Q: The target is an archaeal dinitrogenase iron-molybdenum cofactor biosynthesis domain-containing protein: MVHVERIEFGEIVIEGRRYAHDVTIHPDGRVTPRSGGHHIRREEVEVVLREGAEVVVVGCGIYGVAKMREEDVEALRSKGAEIHLLKSPDAVEVLKKLSGKRRVGAIIHVTC

The starting binder is a nanobody: EVQLVESGGGLVQAGGSLRLSCVASGITFGNYAMAWYRQPPGNERDWVATINNWGTFYADSVKGRFTVSRDNAKNTLYLQMNSLEPEDTATYYCWDTRYDIWGQGTLVTVSS

Predicted starting complex, target first:
């Protein structure tokens, strides 16, 4: 499955490839770009849930500036979603722990 | 206090069918993600199927043959396995992501 190697300000390395932009990591291992900056939308999380994610990890940026609205998080959790919102370096460490054990989706902001 | 107990495994001829059950105690399933995994003899656990509030999802190797479902009134998760192949031989495990717990497993042996 997908292996996240590291994150630095402005880039994330996944399976030996460098991505100098925000990414969505899908439960099947695909890595796609995301746009949206510091606003992480409920619909972005729902994409990976509709692909069978058991858990969703949201990387809120190196300094945690990116956010989801509390109402969106609550709405998804009330429908049974397991969502972890963390600064992106912490999110990467959680992804490393979950890799190979669960079907994980992730939304990672790589800058602030 | 939380326990998952799988049942319904056994020896079956190739082409046959089995239905596995997973009964929970100490929790209520509800809309939370639940999954089936399997461990072939001498190999690592592989994902089989997931059910969440957004749908049901399957590994490519079992699509069209296996169906995951749940009955919340009976607090039971099911895996209907049709058109069984010898490669489906494994110990099958139920998984609940909220509590990070595994059941004891139920052995399925498919003979040719």
């Amino acid at each position: 499955m997908v292996h996240v190697e590291r994150i630095e300000f402005g880039e994330i390395v996944i399976e030996g490839r460098r991505y100098a932009h925000d990414v969505t990591i899908h439960p099947d291992g695909r890595v796609t770009p995301r746009s949206g900056g510091h606003h992480i939308r409920r619909e972005e999380v729902e994409v990976v849930l509709r692909e069978g994610a058991e858990v969703v990890v949201v990387g809120c940026g190196i300094y945690g500036v990116a956010k989801m609205r509390e109402e969106d998080v609550e709405a998804l959790r009330s429908k049974g979603a397991e969502i972890h919102l963390l600064k992106s370096p912490d999110a990467v460490e959680v992804l490393k722990k979950l890799s190979g054990k669960r079907r994980v989706g992730a939304i990672i902001h790589v800058t602030c | 206090e939380v326990q998952l107990v799988e049942s319904g495994g056994g020896l079956v001829q190739a082409g046959g069918s089995l239905r596995l059950s997973c009964v929970a105690s100490g929790i209520t399933f509800g809309n939370y993600a639940m999954a089936w995994y399997r461990q072939p003899p001498g190999n690592e656990r592989d994902w089989v199927a997931t059910i969440n509030n957004w749908g049901t999802f399957y590994a490519d190797s079992v699509k069209g043959r296996f169906t995951v479902s749940r009955d919340n009134a009976k607090n039971t998760l099911y895996l209907q396995m049709n058109s069984l192949e010898p490669e489906d031989t494994a110990t099958y495990y139920c998984w609940d992501t909220r509590y990070d717990i595994w059941g004891q497993g139920t052995l399925v042996t498919v003979s040719s």

Where do they meet?

A: The target offers helical E46, L49, R50, E51, L76, S78 and K79, strand residue E82, and loop stretches G52–E54, G80–A81 and K101–R103. The nanobody uses all three CDR loops plus framework Y37 and W47. Numbering is sequential, not an antibody scheme. All structures and mutation effects here are computed, not measured.

Q: Each step mutates the parent, the best nanobody so far. Take Y32L with N53H. In CDR1, Y32 rests on target G80; in CDR2, N53 grazes target K79. How does this variant bind?

A: More weakly than the parent, by prediction. No reliable pose emerges, so contacts cannot explain the loss.

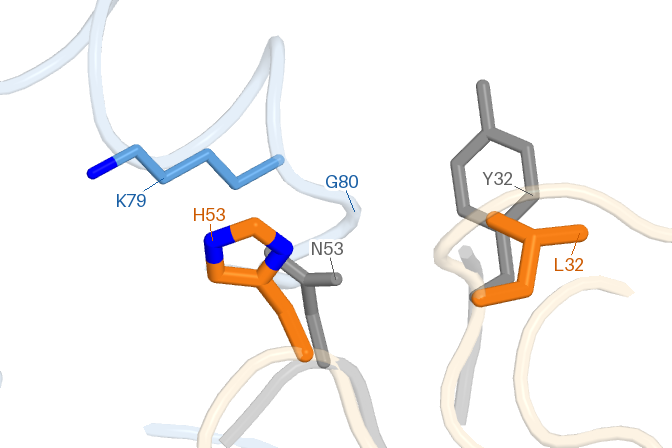
Y32L and N53H near target K79 and G80, with old side chains gray, new ones orange and target residues blue. Here and below, any dashes link polar atoms that lie close in one sampled model; the text counts only contacts that most of the models share.

Q: Next, N52G with N53S. In CDR2, N52 hydrogen-bonds to the backbone of target L49 and A53, while N53 grazes target K79. Is binding damaged?

A: Yes, predicted binding suffers badly, and the pose is uncertain. Glycine cannot make N52's side-chain bonds, a possible cause, though two residues change together.

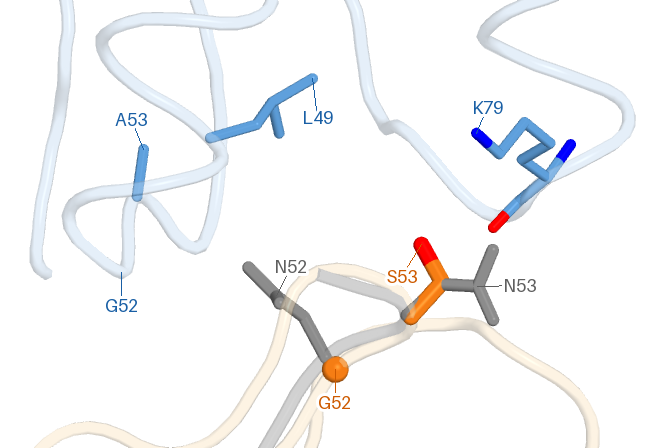
N52G and N53S laid onto the parent's pose, near target L49, G52, A53 and K79.

Q: N31L changes a CDR1 residue that brushes target K79 and G80. Is it affinity-enhancing, reducing or neutral?

A: Roughly neutral in the prediction, so it is not kept. Leucine packs against both residues, but that extra contact apparently adds little.

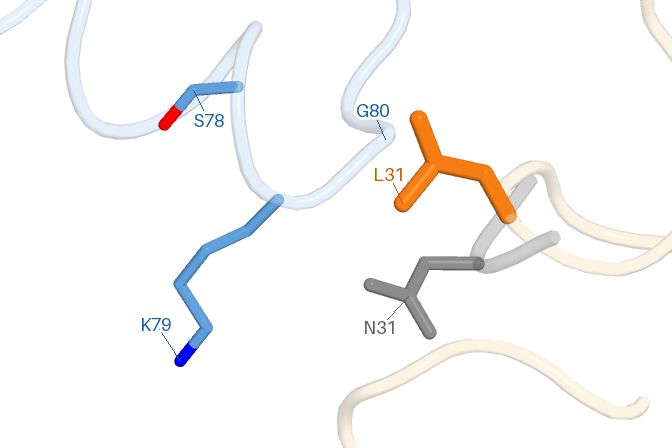
N31L beside target S78, K79 and G80.

Q: Would F57H with D100Q mature affinity? In CDR2, F57 lies on target R50, E51 and G52; in CDR3, D100 has no steady partner.

A: No, predicted affinity stays about flat, and the parent stands. Histidine still covers target E51 and G52 and hydrogen-bonds to R50's backbone, while glutamine skims target E82 and R102. Target E54 swaps a bond from binder T50 for one from W95. Gains and losses may cancel.

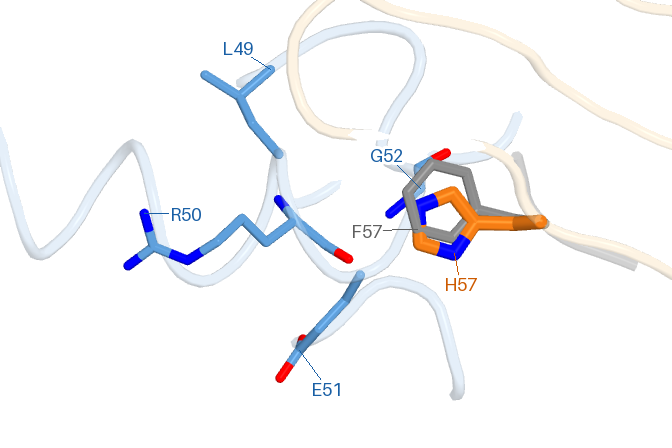
F57H beside target L49, R50, E51 and G52.

Q: Is N53S alone, at the residue grazing target K79, an improvement?

A: Yes, a predicted improvement, and it becomes the parent. Serine packs against target K79 and hydrogen-bonds to its backbone, probably because the short side chain places a hydroxyl well. Binder W54 also reaches target L76, and Y37 bonds to target R103's backbone, although T50 loses target E54. This points to N52G in the earlier pair's loss.

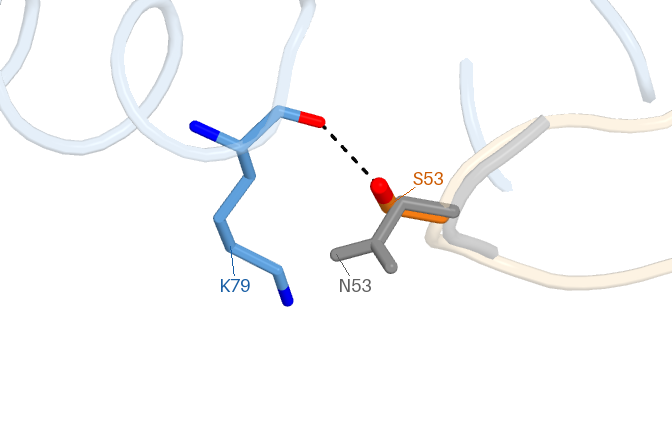
N53S beside target K79.

Q: Now W54F with T97F. In CDR2, W54 nestles among target L49, R50, L76, K79 and A81. In CDR3, T97 touches target E54 and bonds through its backbone to target R102. Is binding compromised?

A: Yes, severely in the prediction, with no dependable pose. A smaller ring at 54 or extra bulk at 97 could be responsible.

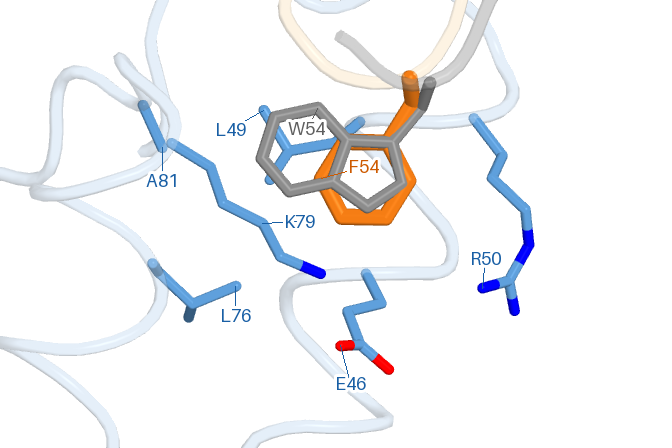
W54F among target E46, L49, R50, L76, K79 and A81.

Q: W54D alone replaces that same nestled tryptophan. How does it compare?

A: It is predicted to bind far more weakly, again without a reliable pose. Small, charged aspartate presumably cannot replace a broad ring against leucines and the greasy stems of arginine and lysine.

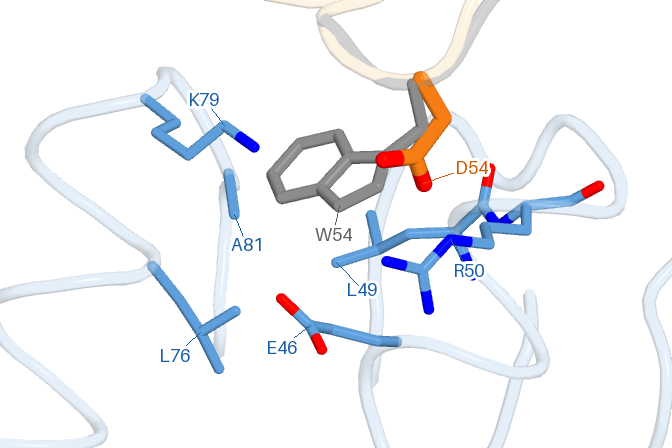
W54D laid onto the parent's pose, among target E46, L49, R50, L76, K79 and A81.

Q: Does Y32N with W95R damage binding? Y32 rests on target G80, and W95, in CDR3, leans on target R102.

A: It doesn't; predicted binding improves greatly, and both mutations enter the parent. R95 forms a salt bridge with target E54, despite lying near positively charged target R102, while N32 only brushes target G80. Binder W54 gains a hydrogen bond to target E46, and T50 one to target G52's backbone. Charge pairing is a plausible reason, but neither mutation is isolated.

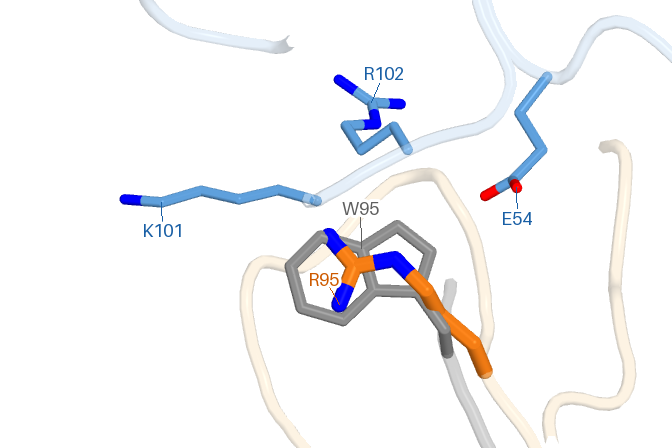
W95R near target E54, K101 and R102.

Q: How would you categorise A33G with F57L? In CDR1, A33 lightly touches target E54 and G80; F57 covers target R50 through G52.

A: Affinity-reducing, by prediction, so both are dropped. Leucine holds only target E51, and glycine merely skims G80. Binder A35's packing on target E54 and hydrogen bonds from Y37 and T50 also go. Trimming both side chains probably loosens the fit.

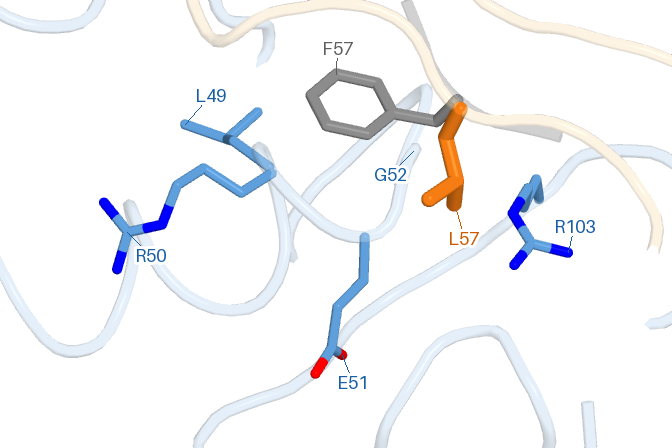
F57L near target L49, R50, E51, G52 and R103.

Q: Would T97F alone mature affinity? The threonine touches target E54, and its backbone bonds to target R102.

A: No, it sharply erodes predicted affinity. Phenylalanine touches target E54, but the backbone bond disappears, and binder A35 and Y37 stop packing on that glutamate. The ring seems to crowd the interface.

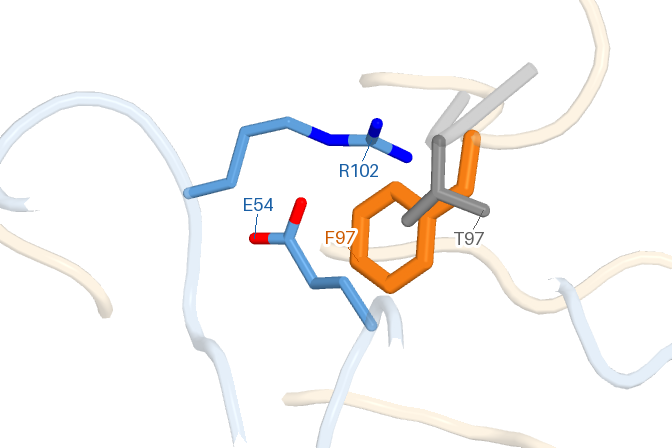
T97F between target E54 and R102.

Q: Is N32R with T97G an improvement? N32 brushes target G80, and T97 still meets target E54 and R102.

A: Yes, predicted binding improves, making this the parent. Glycine keeps the backbone bond to target R102, binder A33 now packs on target E54, and R32 only grazes target G80. Removing threonine's side chain may allow a closer fit, though arginine could also contribute.

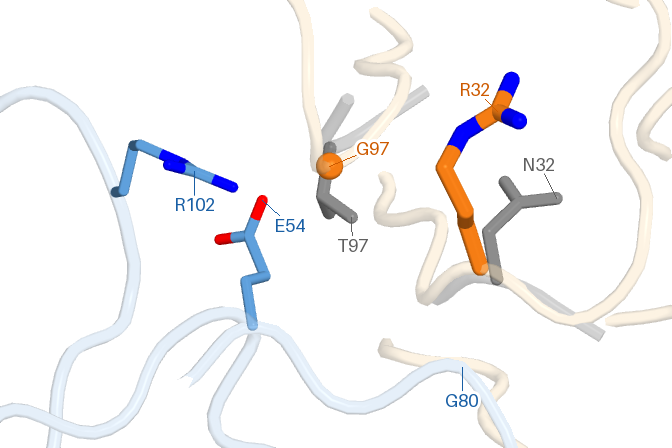
T97G and N32R near target E54, G80 and R102.

Q: Does F57M with D100T compromise binding? F57 covers target R50 through G52, and D100 now skims target K101.

A: Yes, the prediction is weaker. Methionine reaches the same residues, threonine has no steady partner, and binder A33 loses target E54, though N31 gains a bond to target K79's backbone. A flexible chain may fit less well than a flat ring, but the contacts leave the cause open.

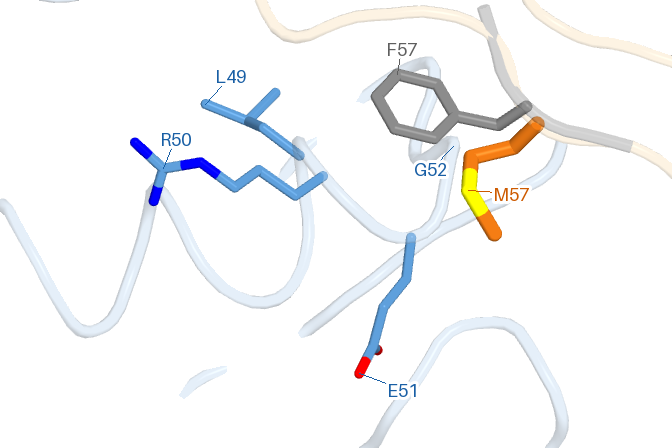
F57M beside target L49, R50, E51 and G52.

Q: How does N31R with R95Y bind? N31 now bonds to the backbone of target S78 and G80 and packs on K79. R95 lies against target R102, its salt bridge no longer evident.

A: More weakly than the parent, by prediction. R31 keeps target S78 and K79 but loses the G80 bond. Tyrosine packs on target R102, yet binder G97's bond to it disappears. Those lost bonds may outweigh relieving the like-charge contact.

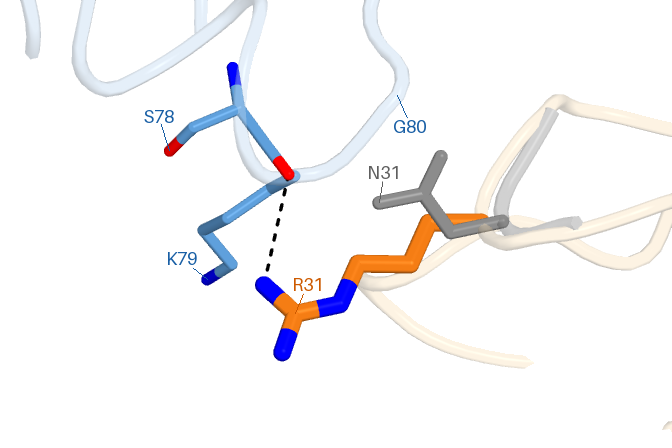
N31R beside target S78, K79 and G80.

Q: Does F57W with G97Q damage binding? F57 lies on target R50 through G52, and G97's backbone holds target R102.

A: It does; predicted binding suffers greatly. Both new residues add hydrogen bonds, W57 to the backbone of target R50 and Q97 to that of G80. However, binder W54 loses target E46, and T50 loses its bond to target G52. The added bulk may displace better contacts.

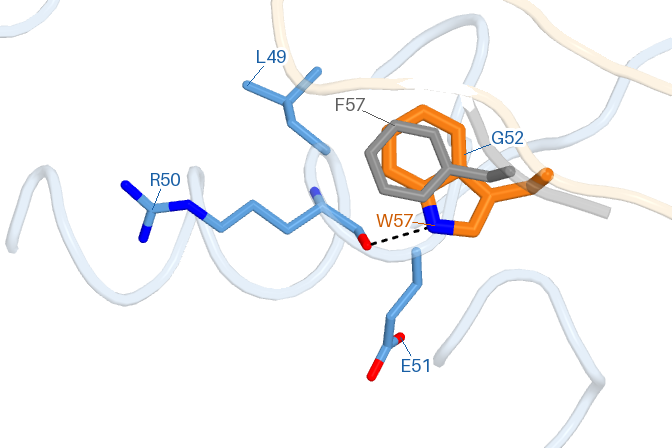
F57W beside target L49, R50, E51 and G52.

Q: Which category fits S53K with R98H? S53 bonds to target K79's backbone, and R98, in CDR3, packs on target E82.

A: Strongly affinity-reducing, as predicted. Lysine touches target K79 without the hydrogen bond, histidine only skims target E82 and R102, and binder N31 loses its bond to target G80. Placing lysine beside lysine and removing a positive charge near glutamate could both hurt.

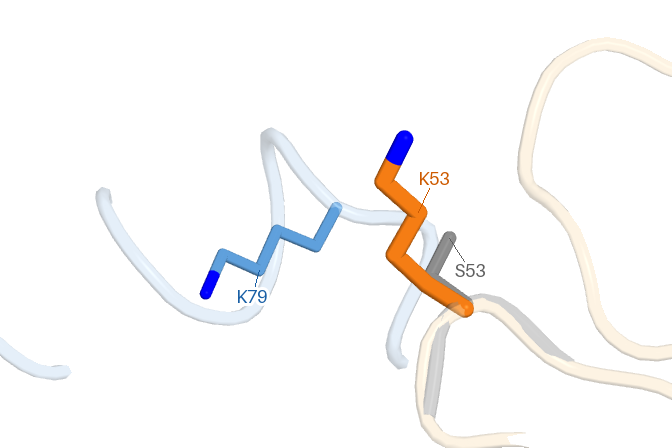
S53K beside target K79.

Q: Would R32L with W54Q mature affinity? R32 grazes target G80, while W54 bonds to target E46 and fills the patch around L49 and L76.

A: No, predicted affinity falls steeply, and no trustworthy pose remains. Losing the tryptophan is the likelier cause, given W54D, although R32L is not tested separately.

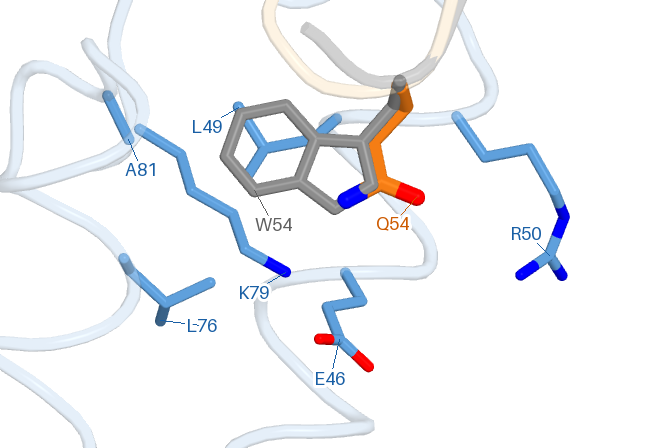
W54Q among target E46, L49, R50, L76, K79 and A81.

Q: Is G97I an improvement? The glycine contributes just its backbone bond to target R102.

A: No, a large predicted regression. Isoleucine keeps that bond and touches target E54, but binder A33 and A35 lose their packing there, and N31 loses its bond to target G80. As with phenylalanine, bulk seems to push neighbours away.

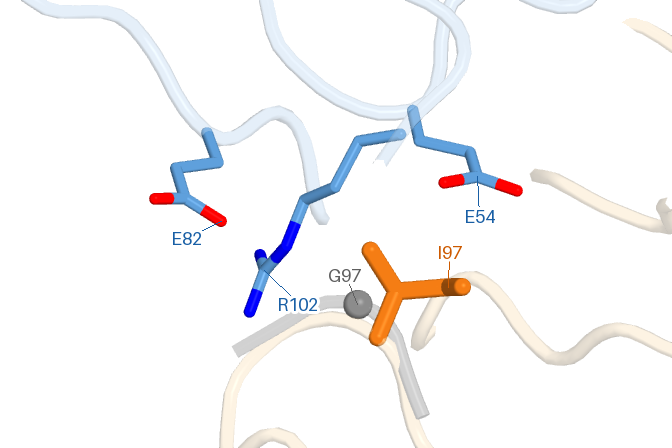
G97I near target E54, E82 and R102.

Q: Which design is best overall?

A: The parent carrying Y32R, N53S, W95R and T97G, which has a confidently modelled interface and is predicted to bind far better than the start: EVQLVESGGGLVQAGGSLRLSCVASGITFGNRAMAWYRQPPGNERDWVATINSWGTFYADSVKGRFTVSRDNAKNTLYLQMNSLEPEDTATYYCRDGRYDIWGQGTLVTVSS

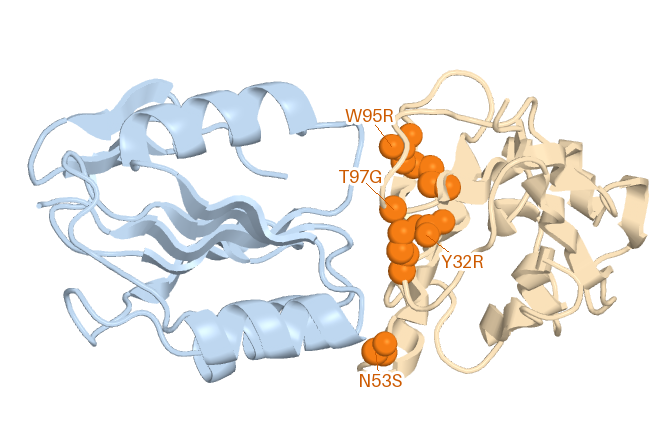
The final complex, with the target pale blue, the binder pale orange and side chains that differ from the start as orange spheres.

Q: What does this target want from a binder?

A: The predictions favor tryptophan at binder position 54, covering the target's L49 and L76 patch and bonding to E46. They favor short polar residues that reach the target's backbone: N31 to S78 and G80, T50 to G52, N52 to L49, and S53 to K79. Phenylalanine suits 57, with histidine apparently tolerated.

Binder A33, A35 and Y37 fit around target E54, and W47 rests on target R103. Position 97 does best small, its backbone bonded to target R102. Arginines at 95 and 98, near target E54 and E82, also appear useful, though neither is tested alone.

The predictions argue against replacing W54, adding bulk at 97, or gaining a new contact at the expense of established ones nearby.